Student: The target is a Hedgehog/Intein (Hint) domain-containing protein from Paracoccaceae, with this sequence: MLCEGGQDVCFETPQAAPEWQADVIRKGSNLRETTTDPQTGTTTLHIVDDFGARKDADHVLITDSVARECWVIHPDDPLSARGRTHWCDILQRVNWCLRTETYSHMWADAANFHLSARIEAYEGDRLVFEKDFTETIPRDMI

The starting design is a 65-residue minibinder: HKEIIKELEKQGKGFEKAADHFSEFVDKIIEETDSEDLKKLLRQEEIGMKKSAKSFAKIAEELLS

Where does it sit?

Tutor: Its two helices lie across a face made mostly of target strands. Helix 1 runs from the target's P78 past F113 and I142 to F133 and F129. Helix 2 returns over the target's L91, D89 and T100, ending near W71 and I73. All structures and binding effects here are computed predictions, and none is a measurement.

Student: Which better describes the binder with E7S: stronger than the starting design, or weaker?

Tutor: Much weaker, by prediction. E7, in helix 1, rests against the target's P78 and forms a salt bridge with R139. Serine still reaches P78, but it is short and uncharged, and losing the bridge probably explains the drop. E7 stays.

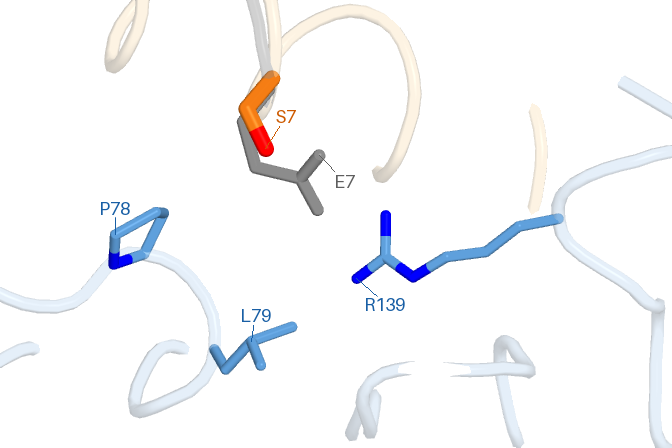
E7S near the target's P78, L79 and R139, with the old side chain gray, the new one orange and target residues blue. Throughout, dashed lines are the polar contacts of just the one model drawn; the text counts only contacts that most of the models share.

Student: What's A19S likely to do to binding?

Tutor: Likely nothing. Alanine and serine both just graze the target's L115 from helix 1, so the added hydroxyl seems to have little to gain or disturb. A19 stays.

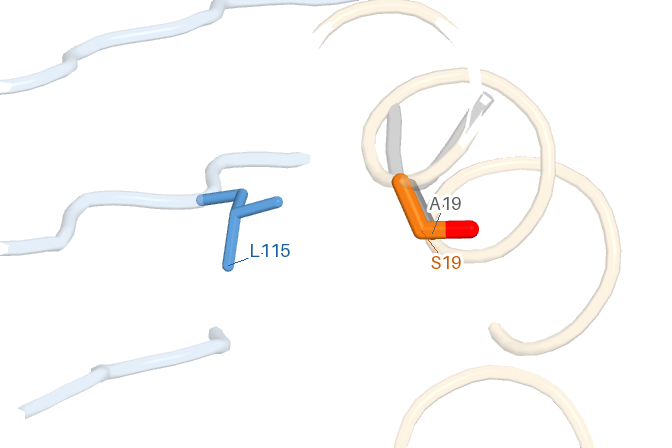
A19S beside the target's L115.

Student: Should F15M be considered a gain-of-binding mutation?

Tutor: Yes, it is predicted to gain binding. Both side chains lie against the target's M106, W107 and F113, so the contacts alone don't explain why. Perhaps flexible methionine settles into this hydrophobic patch more easily than a rigid ring. F15M is carried forward, and this becomes the best design so far.

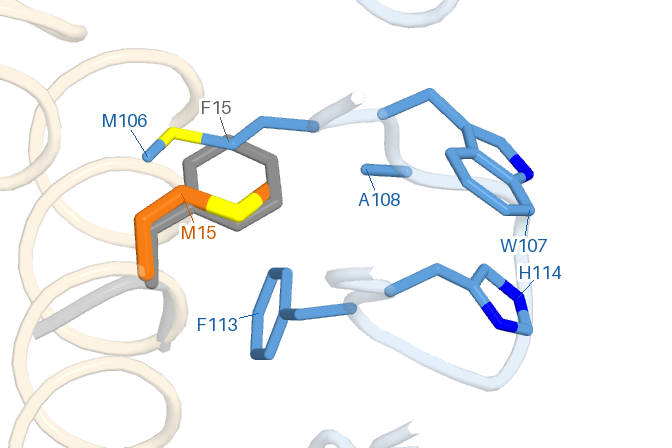
F15M among the target's M106, W107 and F113.

Student: Does S52P make a stronger binder than the best design so far, or a weaker one?

Tutor: A far weaker one, in the model. S52, midway along helix 2, only skims the target's W71, T85, W87 and M106. Proline sits closer against all but W87, yet it cannot donate the backbone hydrogen bond a helix needs. Strain on the helix probably outweighs the packing, and S52 stays.

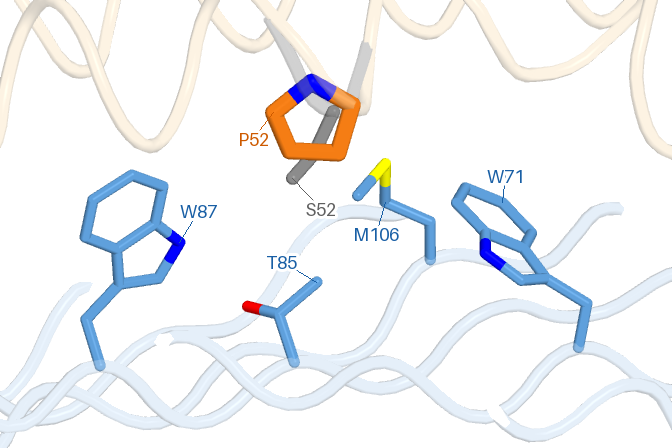
S52P facing the target's W71, T85, W87 and M106.

Student: What is the likely effect of L42D?

Tutor: It is expected to diminish binding sharply. L42, in helix 2, makes a hydrophobic contact with the target's I119. With aspartate, the binder's position on the target becomes uncertain, so its contacts can't be trusted. Burying a charge in a greasy spot is a plausible cause. L42 remains.

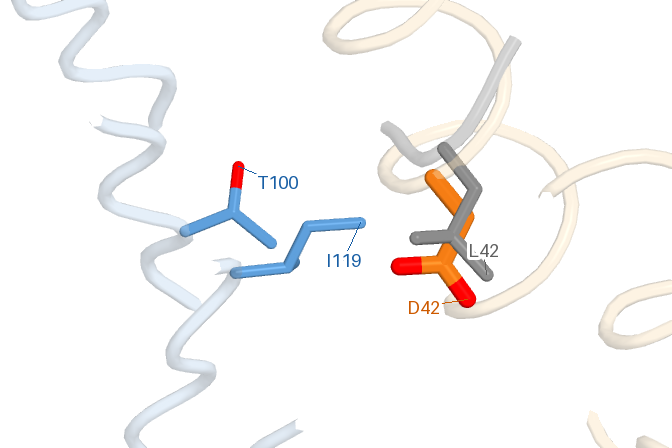
L42D, overlaid on the earlier design's pose, near the target's T100 and I119.

Student: Does K13L count as a gain in binding?

Tutor: No, predicted binding is unchanged. Lysine at this helix 1 position leans on I142, the target's end residue, and leucine does the same. A more hydrophobic side chain apparently adds nothing, so K13 stays.

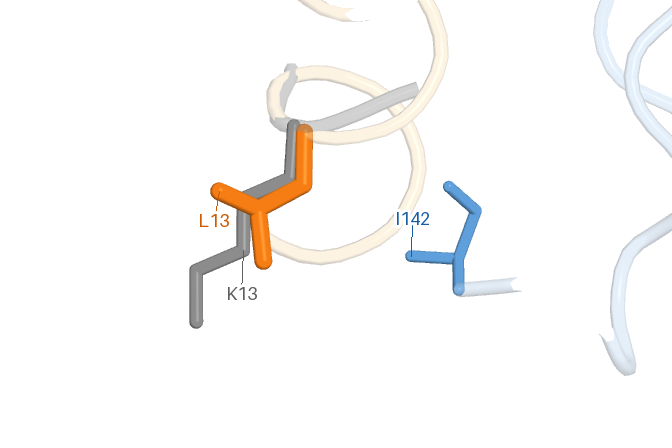
K13L next to the target's I142.

Student: Is the L41Q variant stronger or weaker?

Tutor: Neither; it is modelled to bind equivalently. From helix 2, L41 covers the target's D89, L91, L98 and T100. Glutamine keeps L91 and T100, gives up L98, and hydrogen-bonds to the backbone of D89. The new bond may offset the lost packing. L41 is retained.

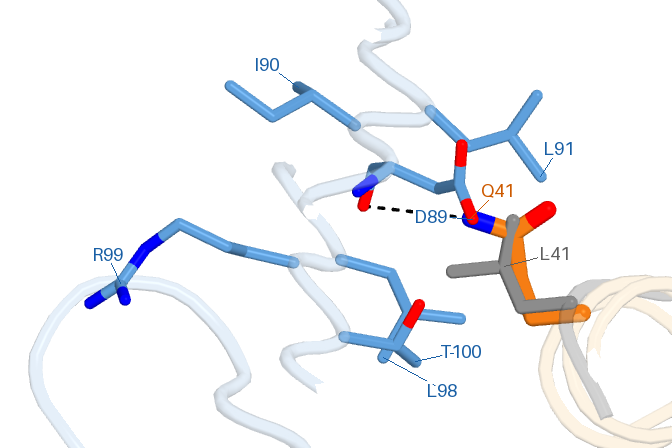
L41Q over the target's D89, L91, L98 and T100.

Student: What's G14E likely to do?

Tutor: Likely diminish binding. G14, in helix 1, brushes the target's F113, I137 and I142. Glutamate presses against F113, and the binder's M15 picks up the target's H114, but the binder's K10, K13 and K17 all lose I142. The added side chain seems to crowd out the target's tail, so glycine stays.

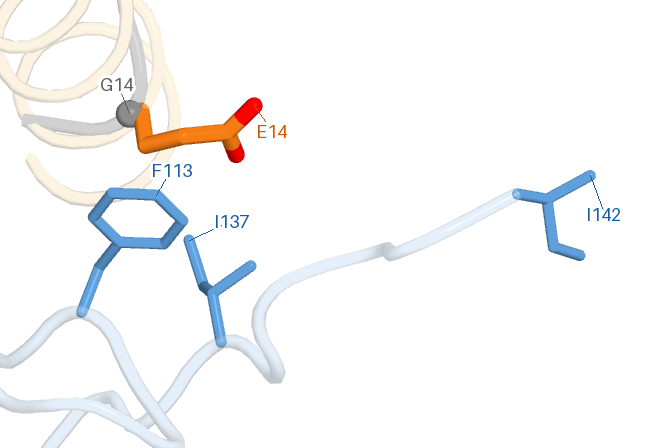
G14E beside the target's F113, I137 and I142.

Student: Should K13R be considered a gain?

Tutor: No, it is predicted to be neutral. Arginine preserves the positive charge but has only a glancing contact with the target's I142. That contact appears to matter little at this position, and the mutation is left out.

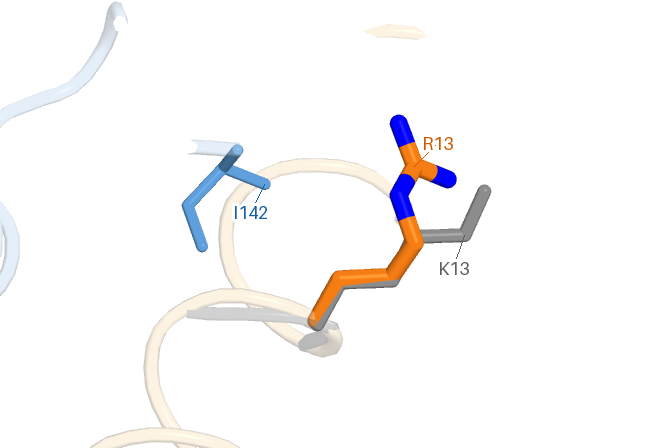
K13R near the target's I142.

Student: Which describes G48H better, a stronger binder or a weaker one?

Tutor: A much stronger one, as predicted. G48, in helix 2, has no side chain and hardly reaches the target's W87. Histidine lays its ring against W87 and hydrogen-bonds to the target's D89. It probably fills an empty space with a group suited to both an aromatic and an acidic neighbour. G48H joins F15M in the best design so far.

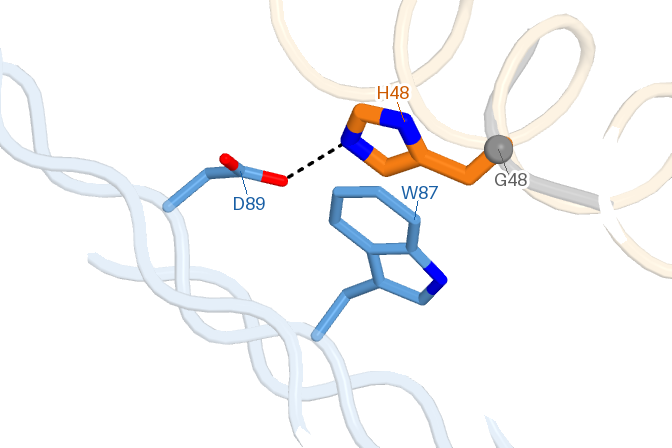
G48H with the target's W87 and D89.

Student: How is L38V likely to affect binding?

Tutor: Probably not at all. L38, early in helix 2, touches the target's L98, and the shorter valine still does. Either hydrophobic side chain seems sufficient. L38 stays.

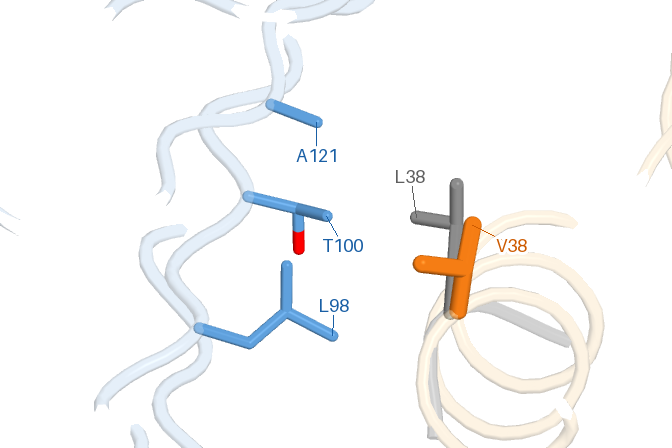
L38V near the target's L98, T100 and A121.

Student: Is K13E a gain-of-binding mutation?

Tutor: No, computed binding is about the same. Glutamate reverses the charge and only grazes the target's I142. With leucine and arginine also neutral, position 13 appears indifferent to charge. Lysine remains.

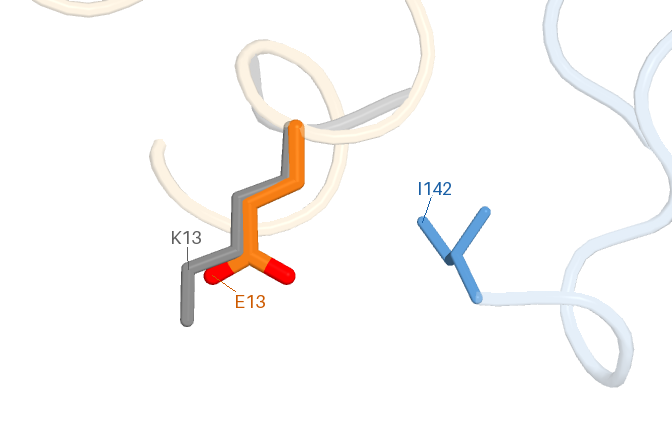
K13E beside the target's I142.

Student: Would R43E bind more strongly or more weakly?

Tutor: Neither, according to the prediction. Arginine and glutamate both lack a lasting target contact at this helix 2 position, which is presumably why the charge reversal goes unnoticed. R43 stays.

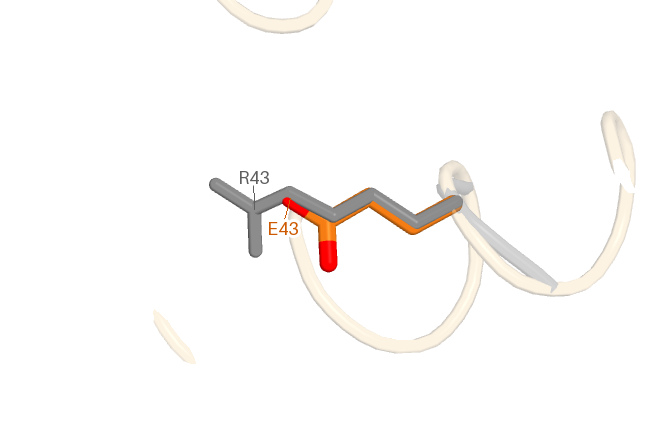
R43E, with no target residue close enough to draw.

Student: What's L63F likely to do to binding?

Tutor: Likely diminish it greatly. L63, near the end of helix 2, nestles among the target's T43, L45, W71 and I73. Phenylalanine meets the same residues, so no lost contact accounts for the result. The pocket may fit a branched leucine but not a larger, flat ring. L63 is kept.

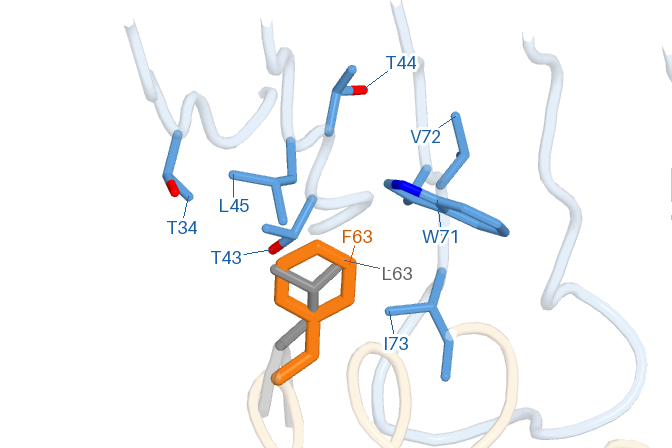
L63F among the target's T43, L45, W71 and I73.

Student: Should I59F be considered a gain?

Tutor: No, it is predicted to lose a great deal of binding. I59 rests on the target's W71, and phenylalanine reaches L45 and I47 as well. Elsewhere, the binder's M15 gains the target's H114 and S52 settles against W71. But the binder's E45 stops packing against the target's T102, and K40 comes near the target's R93, another positive charge. The bulky ring may shift helix 2, spoiling its fit farther along. I59 stays.

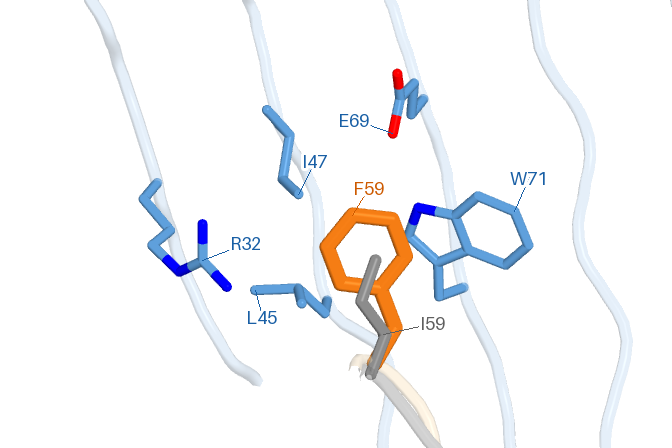
I59F near the target's L45, I47 and W71.

Student: Is F25L better described as stronger or weaker?

Tutor: Neither; its predicted binding is equivalent. F25, in helix 1, lies across the target's K131 and F133, and leucine holds on to both. Hydrophobic cover seems to be enough here without a ring. F25 remains.

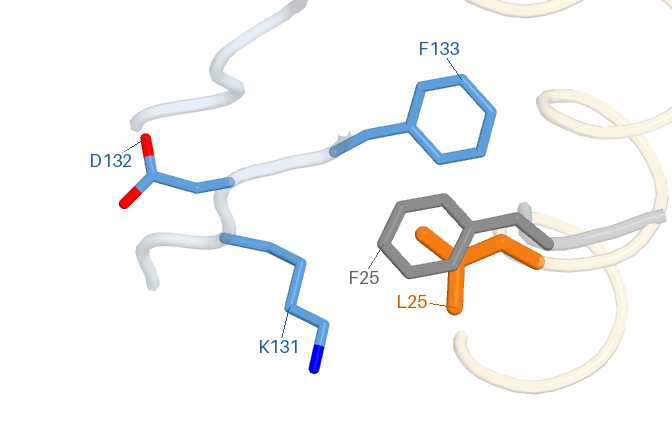
F25L against the target's K131, D132 and F133.

Student: What effect is S52T likely to have?

Tutor: Likely none. Threonine, with its extra methyl group, turns serine's light touches on the target's W71 and M106 into closer packing, without a predicted benefit. So the position tolerates a little more bulk, which supports the idea that proline's trouble lies in the backbone. S52 stays.

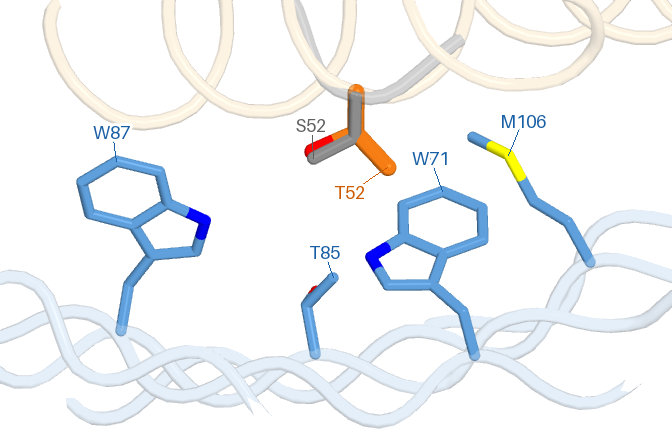
S52T facing the target's W71, T85, W87 and M106.

Student: Does F22V qualify as a gain in binding?

Tutor: No, it is neutral in the model. F22, in helix 1, spans the target's A117, I119 and F133, while valine keeps only F133. In helix 2, L41 loses the target's D89, and M49 loses S104 and L115. Meanwhile the binder's A18, H21 and F25 gain the target's I137, F133 and D132, respectively. This resettling may compensate for the missing ring. F22 is retained.

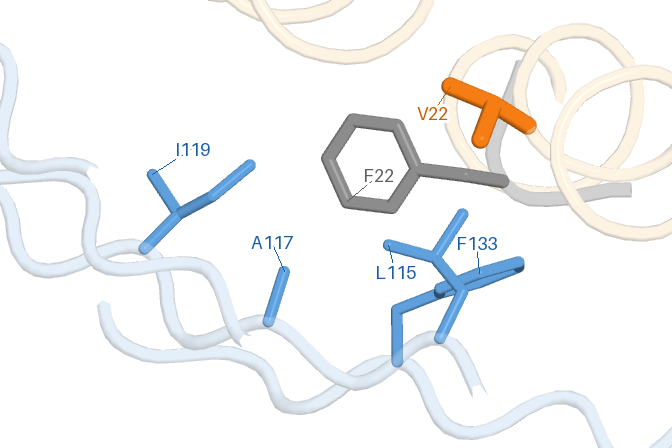
F22V near the target's A117, I119 and F133.

Student: Does K10A give a stronger binder or a weaker one?

Tutor: Neither; it is expected to bind about as well. K10 stretches from helix 1 along the target's F113 and I142, which alanine scarcely reaches. Those lysine contacts seem dispensable, and the mutation is not adopted.

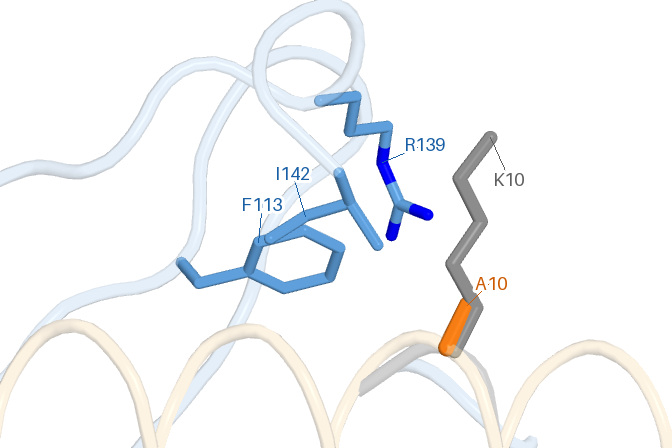
K10A near the target's F113, R139 and I142.

Student: Which design is best overall?

Tutor: F15M/G48H, which is predicted to bind far better than the start, with a confidently modelled interface. Its sequence is: HKEIIKELEKQGKGMEKAADHFSEFVDKIIEETDSEDLKKLLRQEEIHMKKSAKSFAKIAEELLS

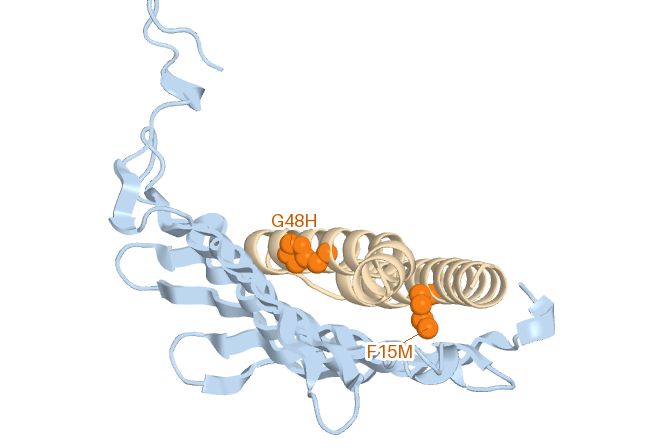
The whole final complex, with the target pale blue, the binder pale orange and the side chains changed by F15M/G48H as orange spheres.

Student: So what does this target want from a binder?

Tutor: The predictions favor two intact helices with well-fitted hydrophobic side chains and a few polar anchors. On helix 1, they favor glutamate at 7 to pair with the target's R139, methionine at 15 against M106, W107 and F113, and glycine at 14, leaving room for I142. On helix 2, they favor histidine at 48 for the target's W87 and D89, leucine at 42 for I119, and isoleucine at 59 and leucine at 63 around W71.

The binder's Q11, H21, D37, E45 and E62 also make modelled hydrogen bonds or salt bridges, though no mutation tests them. Positions 22, 25 and 38 accept smaller hydrophobic residues, 41 accepts glutamine, and 10, 13, 19 and 43 tolerate the changes tried, each made singly.

The predictions argue against shortening 7 to serine, placing an acidic side chain at 14 or 42, putting proline at 52, and enlarging 59 or 63 to phenylalanine. Added bulk is favored where there seems to be a gap with matching chemistry, as at 48, and disfavored where the fit already looks snug.